# Antibody substitutions against a Micromonosporaceae anti-sigma factor antagonist

The target, an anti-sigma factor antagonist from Micromonosporaceae: MKGPPSAPTPSPFTPLTGSDTMQVSVAHRPPNTAVLTLRGSLDIDTAPALRANLRRLVERPAPHVVVDVAGLDFVDSMGIGVLVTGHSRAMEHNGWVRLAGPSSFLRRLLDTLGLGEHLELYPDVDAAIAGAGTGTAQA

The starting Fv, numbered sequentially along each chain: VH: EVQLVESGGGLVQPGGSLRLSCAASGFDIDDNFIHWVRQAPGKGLEWVASIFALNDKKYYADSVKGRFTISADTSKNTAYLQMNSLRAEDTAVYYCARLNIFPGGGGGGFAYWGQGTLVTVSS VL: DIQMTQSPSSLSASVGDRVTITCRASQSIDDELAWYQQKPGKAPKLLIYSDDKLESGVPSRFSGSRSGTDFTLTISSLQPEDFATYYCQQLDSPPFTFGQGTKVEIK

This is the structural model for those sequences.
């Protein structure tokens, strides 16, 4: 069965276990991409729960995960670590994690930590899925 | 070169106060977690406190909560540990450390440590 | 709080021996575990991060591994300079607890 090109309705946002400062929604985009949408703060308090959720998505064959960070109000270096680890694990399974909608603050934090070339950044979810635009790595 | 230098240790009576400093060079503390870790003589390592200076968010071990305050002065590139209501069991070498995020693994480790400063709480 | 149970508390071994130190987490910490070496009078030195990744400049005789919540540091062929105390630390969530330490004495 093939459907027309229409976006599925995203899941309602749910708080992560152990914190109510970050909310997450997961949507699946055919053929094999998961879109993880974040709202709130990704920091030392919310990192463990996001790490667990991201692990489930990236520990499968050829995982394609877009993390939509346009709704993040704040991120610290522990939160950055979750995203980088997720990408590293996805690469071990011949997949990727890409960021959509990063703020200027998140871009600067990545650069300051020396990680600016280790995550692909895109202006929005559609660009991240396509792999078009201002990604940090081109093969 | 990344360096961390602790200072401010010394002898203090029980119930007293002391402020430790952790001067950082080779990086800006405002984008990094700074941690305090202590080690009592002949004992193991104990995490004490952490700060992310940019949002001034602070975390403490239960053993020091309410008595110790971690802080940062980004203009001096220095973190502090204000220790109040000191007890004999607070006697230790106090280290500051920086968490590193590693590109290849993503996970962290305390890759940079200061030399430590000794705090002795004794009557 | 996540408790890190490290064993053994001490061991004696000869140069060239294979040495194994274990650390068990009281709950899942994913791969957020670090190993440190500490010599008397010195600050700890990071050996292993993310349970099995070797820090720059650390000899390849050191390795880390994980099975579930059980973590292992292995020294494949003990050298005289490896006389030290070794600590594990979880970095998943605060409090960032350490194991109790393992003193390795060269016989």
């Amino acid at each position: 069965m093939k459907g027309p090109p229409s976006a599925p309705t995203p899941s309602p946002f749910t708080p992560l276990t152990g914190s109510d400062t970050m909310q997450v929604s997961v949507a699946h985009r055919p053929p094999n991409t998961a879109v993880l949408t974040l709202r709130g703060s990704l920091d030392i308090d919310t990192a463990p729960a996001l790490r667990a959720n991201l692990r489930r998505l990236v520990e499968r064959p050829a995982p394609h995960v877009v993390v939509d960070v346009a709704g993040l109000d704040f991120v610290d270096s522990m939160g950055i670590g979750v995203l980088v680890t997720g990408h590293s694990r996805a690469m071990e399974h011949n997949g990727w994690v890409r960021l959509a909608g990063p703020s200027s603050f998140l871009r600067r934090l990545l650069d300051t930590l020396g990680l600016g070339e280790h995550l692909e950044l895109y202006p929005d979810v559609d660009a991240a899925i396509a792999g078009a635009g201002t990604g940090t790595a081109q093969a | 070169e990344v360096q961390l230098v602790e200072s401010g240790g010394g002898l203090v009576q029980p119930g007293g106060s002391l402020r430790l400093s952790c001067a950082a060079s080779g990086f800006d503390i405002d984008d990094n977690f700074i941690h305090w870790v202590r080690q009592a003589p002949g004992k193991g390592l104990e995490w004490v406190a952490s700060i992310f200076a940019l949002n001034d968010k602070k975390y403490y071990a239960d053993s020091v909560k309410g008595r110790f305050t971690i802080s940062a002065d980004t203009s001096k590139n220095t973190a502090y540990l204000q220790m109040n209501s000191l007890r004999a069991e607070d006697t230790a070498v106090y280290y500051c450390a920086r968490l590193n995020i590693f590109p290849g693994g993503g996970g962290g480790g305390f890759a940079y440590w200061g030399q430590g400063t000794l705090v002795t709480v004794s009557s | 709080d996540i408790q890190m149970t490290q064993s053994p508390s001490s061991l004696s071994a000869s140069v060239g021996d294979r040495v194994t130190i274990t650390c068990r987490a009281s709950q899942s910490i994913d791969d957020e575990l670090a190993w440190y070496q500490q010599k008397p009078g010195k600050a700890p030195k990071l050996l292993i991060y993310s349970d099995d990744k070797l820090e720059s400049g650390v000899p390849s005789r050191f390795s880390g591994s994980r099975s579930g919540t059980d973590f292992t540091l292995t020294i494949s062929s003990l050298q005289p300079e490896d006389f030290a105390t070794y600590y594990c630390q979880q970095l998943d969530s605060p409090p960032f607890t350490f194991g109790q330490g393992t003193k390795v004495e060269i016989k």

All structures and binding effects here were computed rather than measured, and could be mistaken.

## Around target Ile44 and Met78

The first step, light Pro94 to Trp, was predicted to be harmless but no help. The indole kept proline's contact with target Ile44 and added a hydrogen bond to Asp45. That brought no net gain, so the parent sequence stayed.

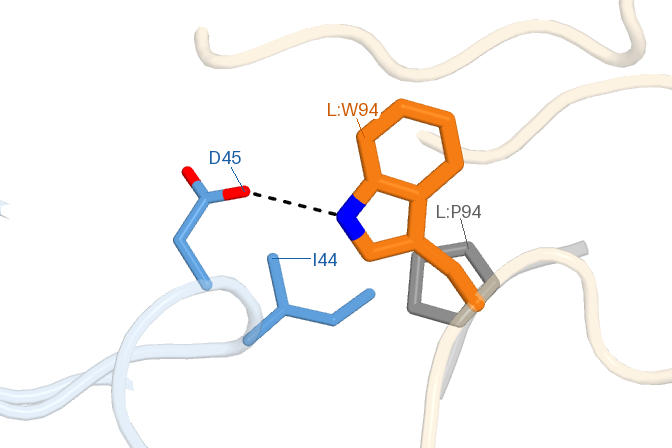
Light Pro94 to Trp beside target Ile44 and Asp45, with the old side chain gray, the new one orange and target residues blue. Here and below, any dashes link polar atoms that lie close in one sampled model; the text follows the consensus of the predictions, so the two can differ.

With heavy Leu99 to Lys, predicted affinity fell sharply. Leucine had rested against target Met78, and the lysine variant could not be placed reliably. A charge was probably costly beside that nonpolar side chain.

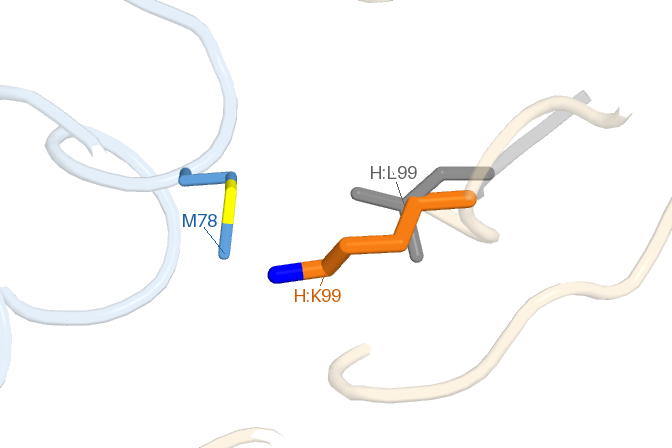
Heavy Leu99 to Lys, with target Met78.

## Heavy CDR1 and the target's Leu109–Leu115 stretch

Heavy Asp31 to Ser with heavy Ile101 to Leu underperformed in silico. Aspartate had lain against target Leu109 and Thr112, which the smaller serine only grazed. Leucine met target Leu113 instead of isoleucine's partners, Ser77, Gly81 and Leu115, and heavy Gly107 lost its backbone hydrogen bond to target Thr85. Either substitution could have loosened the fit.

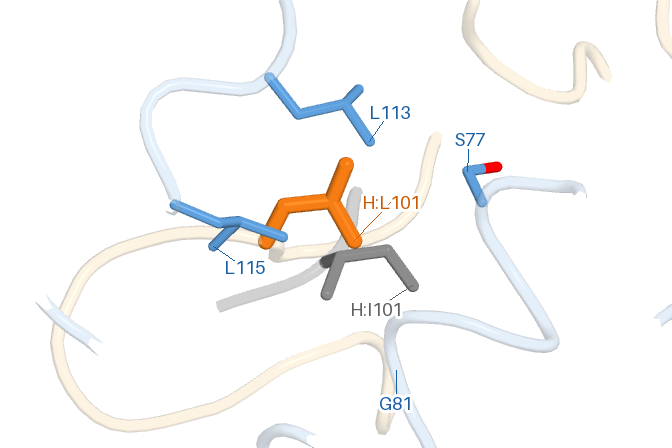
Heavy Ile101 to Leu among target Ser77, Gly81, Leu113 and Leu115.

The next step combined heavy Asp31 to Glu, Tyr59 to Leu and Ile101 to Leu with light Ser28 to Tyr, and was expected to reduce affinity greatly. No dependable complex emerged, so blame could not be assigned. Besides revisiting heavy positions 31 and 101, it removed a ring that had covered target Ile44 and Asp45. The light serine had only brushed target Arg55.

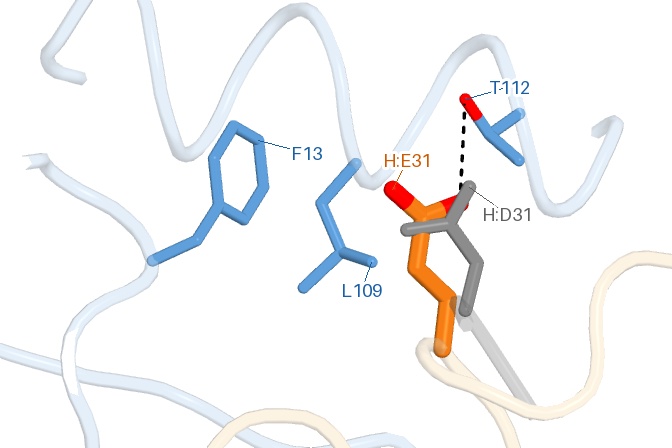
Heavy Asp31 to Glu, with target Phe13, Leu109 and Thr112.

Heavy Asn32 to Arg and Tyr59 to Phe, together with light Glu32 to Gly and Leu91 to Phe, were predicted to be very harmful. The binding mode became uncertain. Glycine could not keep glutamate's salt bridge to target Arg51, heavy position 59 lost its hydroxyl, and bulkier residues arrived near target Leu113 and Met78. Any of these might have mattered.

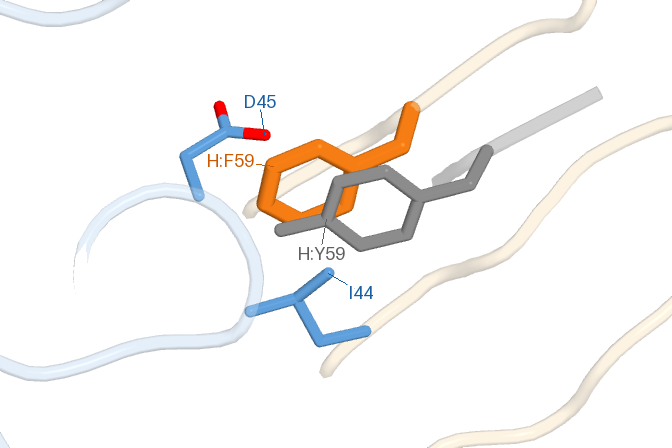
Heavy Tyr59 to Phe next to target Ile44 and Asp45.

Predicted affinity rose with heavy Asn32 to Tyr. Asparagine had scarcely reached target Leu113, whereas the ring settled against it, plausibly covering exposed hydrophobic surface. Heavy Asp31 also gained a salt bridge to target Arg108, although heavy Ile101 left target Ser77. This became the parent sequence.

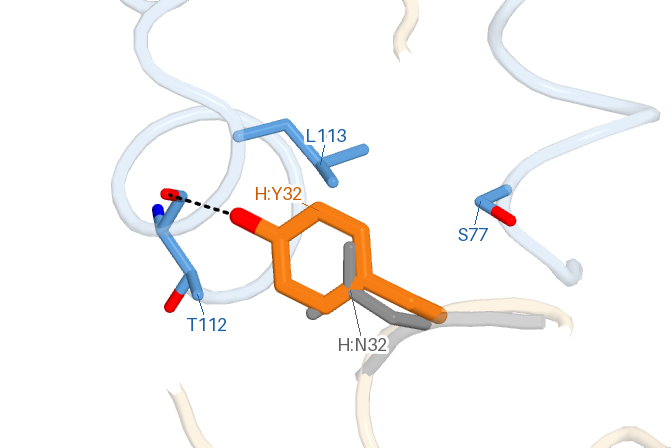
Heavy Asn32 to Tyr, with target Ser77, Thr112 and Leu113.

## Target Arg51 and the heavy CDR3 loop

Light Asp92 to Gln was expected to reduce affinity. Glutamine preserved the contact with target Pro48 and the backbone hydrogen bond to Arg51, but the salt bridge to that arginine became a neutral hydrogen bond, suggesting that the charge mattered. Heavy Pro103 also lost its backbone hydrogen bond to target His118.

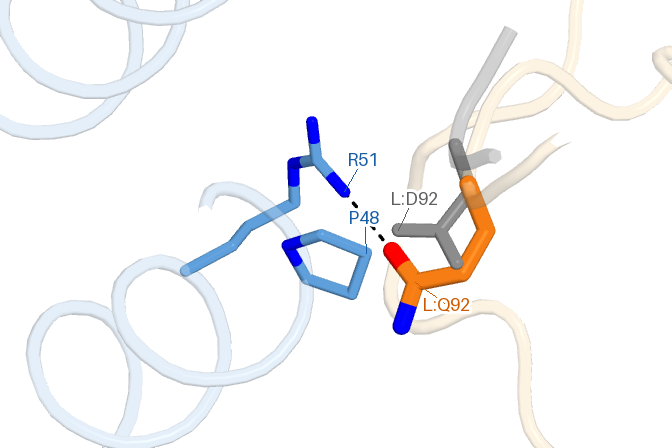
Light Asp92 to Gln beside target Pro48 and Arg51.

Heavy Pro103 to Ser plus heavy Gly106 to Val underperformed badly in silico, yielding no trustworthy pose. Proline had sat against target Leu115 and His118, while glycine had skimmed the helix from Gly81 to Ser88. Both substitutions alter backbone freedom, so the pair may have reshaped the loop.

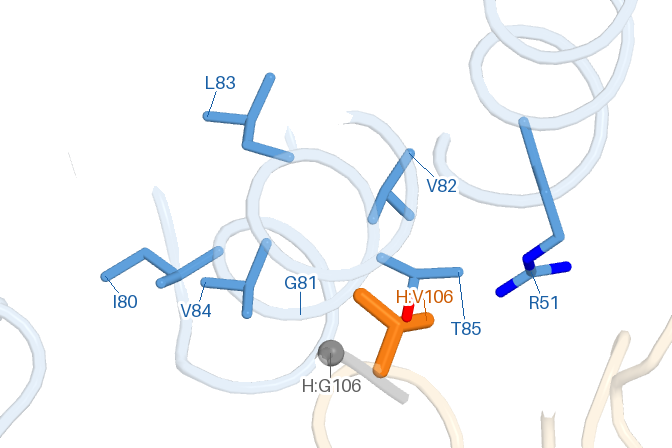
Heavy Gly106 to Val, with target Arg51 and Ile80 through Thr85.

Heavy Phe102 to Asp sent predicted affinity steeply down. Both residues made only glancing contact with target Val84 and Leu115, so direct contacts explained little. Heavy Ile101 moved from target Gly81 to Leu113, hinting that the phenylalanine had supported the loop's shape.

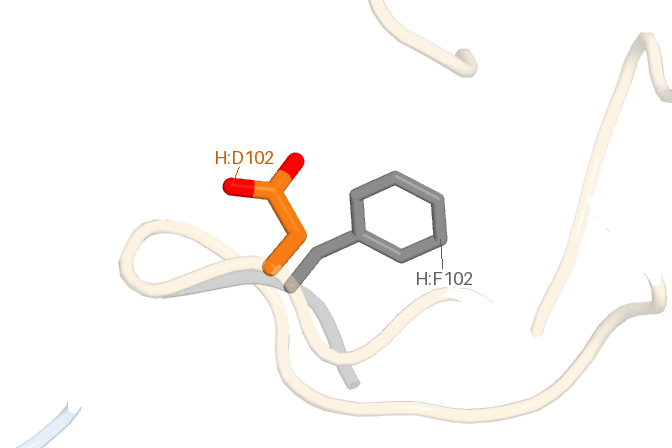
Heavy Phe102 to Asp, with no target residue near enough to be drawn.

## The Phe74–Met78 segment and its surroundings

Heavy Phe33 to Arg with heavy Tyr59 to Leu was predicted to be severely harmful, and the model found no convincing arrangement. Phenylalanine had spanned target Ile44, Asp76 and Met78, while tyrosine had contacted Ile44 and hydrogen-bonded to Asp45. Removing both rings probably dismantled the packing around that isoleucine.

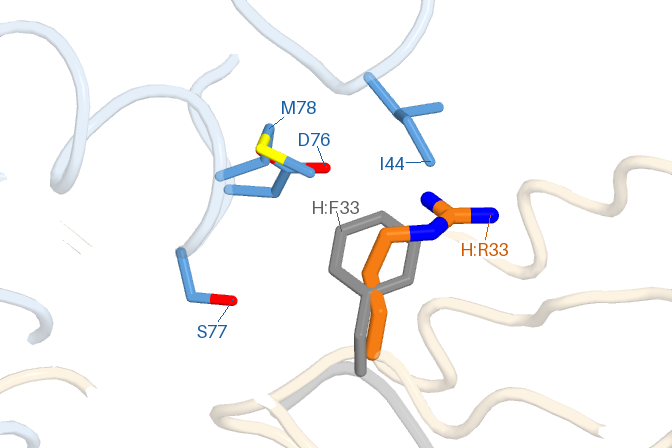
Heavy Phe33 to Arg among target Ile44, Asp76, Ser77 and Met78.

A step joining heavy Asp31 to Tyr, Phe33 to His and Leu54 to Ala with light Glu32 to Leu outperformed the parent sequence in silico and replaced it. Tyrosine gave up the salt bridge to target Arg108 but added Phe105 to its contacts with Leu109 and Thr112. Histidine kept phenylalanine's packing and hydrogen-bonded to target Asp76 and Ser77, as suits a polar ring on a mixed surface.

Alanine still reached target Phe105 and also met Phe74. Light Leu32 stayed against target Arg51 without a salt bridge, and light Asp30 gained one to target Arg89. No substitution could be credited individually.

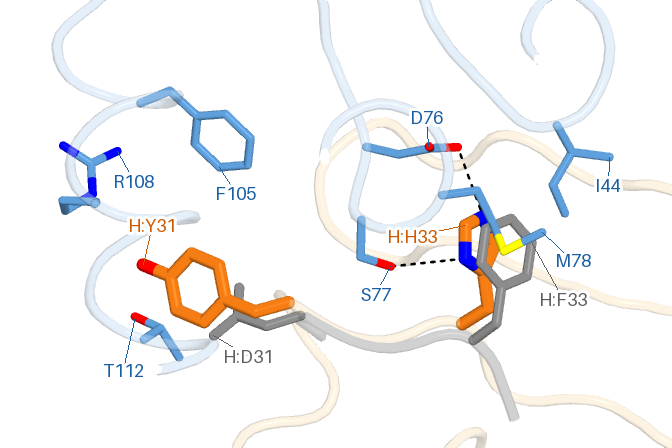
Heavy Asp31 to Tyr and Phe33 to His, with target residues including Asp76, Ser77, Phe105 and Thr112.

Heavy Asn55 to Leu left predicted affinity about level and was not kept. Leucine extended the contact from target Phe74 to Val75 and Asp76. However, heavy Phe52 shifted off target Phe74 and heavy His33 lost its hydrogen bond to target Ser77, so gains and losses may have cancelled.

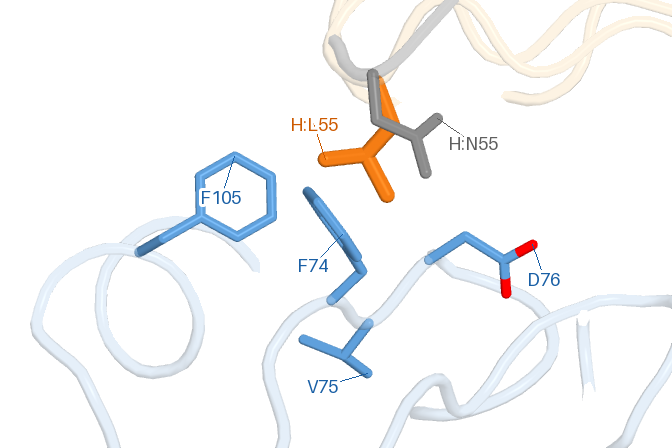
Heavy Asn55 to Leu beside target Phe74, Val75, Asp76 and Phe105.

## Along target Ser77–Thr85 and the neighboring surfaces

Heavy Gly106 to Val paired with light Asp92 to Glu was expected to enhance affinity, and both entered the parent sequence. Glycine's backbone hydrogen bonds to target Gly81 and Thr85 gave way to valine packing against Ser77 and Gly81, where the missing side chain leaves room. Heavy Gly104 now bonded to target Thr85. Glutamate retained the salt bridge to target Arg51 and reached Pro48.

Their separate effects were unknown. Valine's earlier poor showing may have reflected the accompanying serine or the different parent sequence.

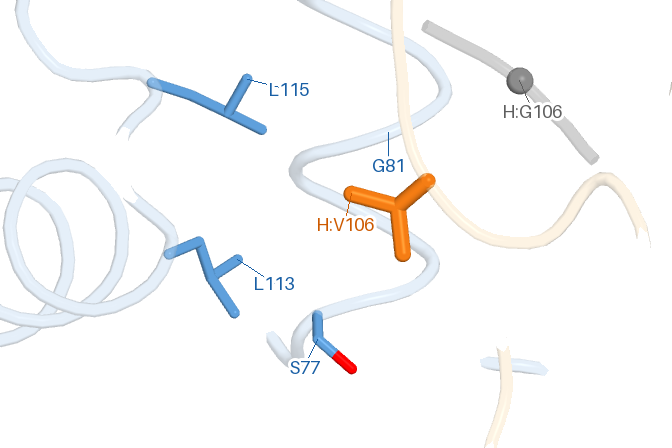
Heavy Gly106 to Val near target Ser77, Gly81, Leu113 and Leu115, with the old binder overlaid on the new pose.

Heavy Phe52 to Tyr with heavy Gly105 to Asn was predicted to be neutral, leaving the parent sequence in place. Tyrosine stayed against target Phe74 and Asp76 and hydrogen-bonded to the Ser77 backbone, but heavy His33 lost its bond to that serine, perhaps an even trade. Asparagine, like glycine, hardly engaged the target.

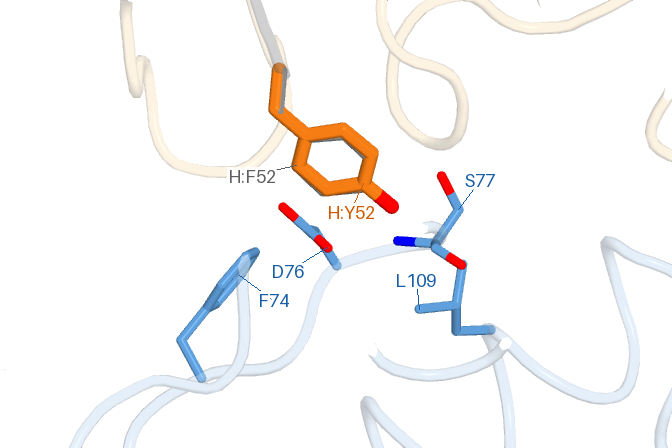
Heavy Phe52 to Tyr, with target Phe74, Asp76, Ser77 and Leu109.

Predicted affinity fell when heavy Tyr31 to Ile, Asn55 to His, Phe102 to Tyr and Pro103 to Asn were made together. Isoleucine lost the contact tyrosine by then had with target Arg108, histidine added Val75 and Phe105, and the new tyrosine remained peripheral. Asparagine still bonded to target His118, but heavy Ile101 left target Leu115 and heavy Gly104 released target Thr85, possibly because the loop had lost proline's rigidity.

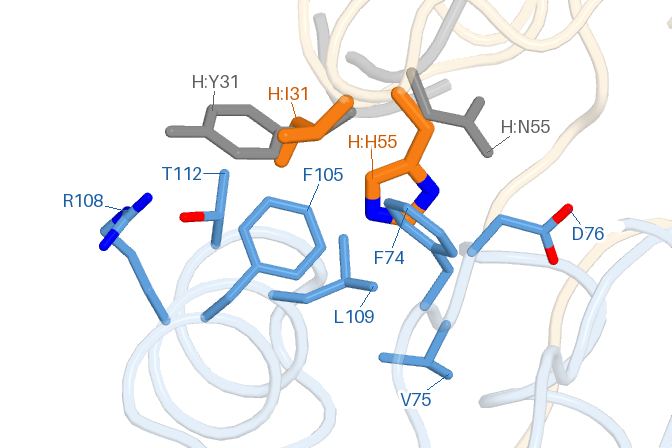
Heavy Tyr31 to Ile and Asn55 to His, with target residues including Phe74, Val75, Phe105 and Arg108.

## What this target wants from a binder

The best design carried heavy Tyr31, Tyr32, His33, Ala54 and Val106 with light Leu32 and Glu92, and far outperformed the start in silico: VH: EVQLVESGGGLVQPGGSLRLSCAASGFDIDYYHIHWVRQAPGKGLEWVASIFAANDKKYYADSVKGRFTISADTSKNTAYLQMNSLRAEDTAVYYCARLNIFPGGVGGGFAYWGQGTLVTVSS VL: DIQMTQSPSSLSASVGDRVTITCRASQSIDDLLAWYQQKPGKAPKLLIYSDDKLESGVPSRFSGSRSGTDFTLTISSLQPEDFATYYCQQLESPPFTFGQGTKVEIK

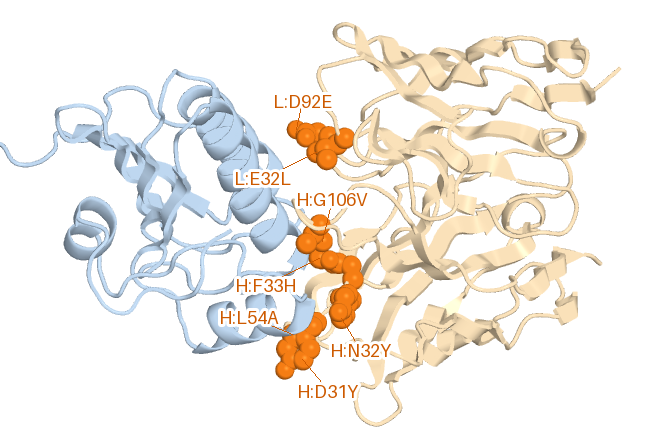
The final complex, with the target pale blue, the binder pale orange and side chains differing from the start as orange spheres.

The predictions favored aromatic side chains at heavy 31 and 32, covering target Phe105, Leu109, Thr112 and Leu113, with the clearest evidence for heavy Tyr32. They also favored a polar ring at heavy 33 facing target Asp76 and Ser77, a small hydrophobe at heavy 106 against target Gly81, and an acid at light 92 for target Arg51. Salt bridges from heavy Lys57 to target Asp43 and Asp45, and from light Asp30 and Asp31 to target Arg89, featured in the final model but were never tested by substitution.

The predictions argued against lysine at heavy 99, aspartate at heavy 102 and removing the charge at light 92. Heavy Tyr59, Ile101 and Pro103 looked worth keeping, although they were only replaced in combinations. Extra contacts at light 94 or heavy 52 and 55 brought no predicted gain.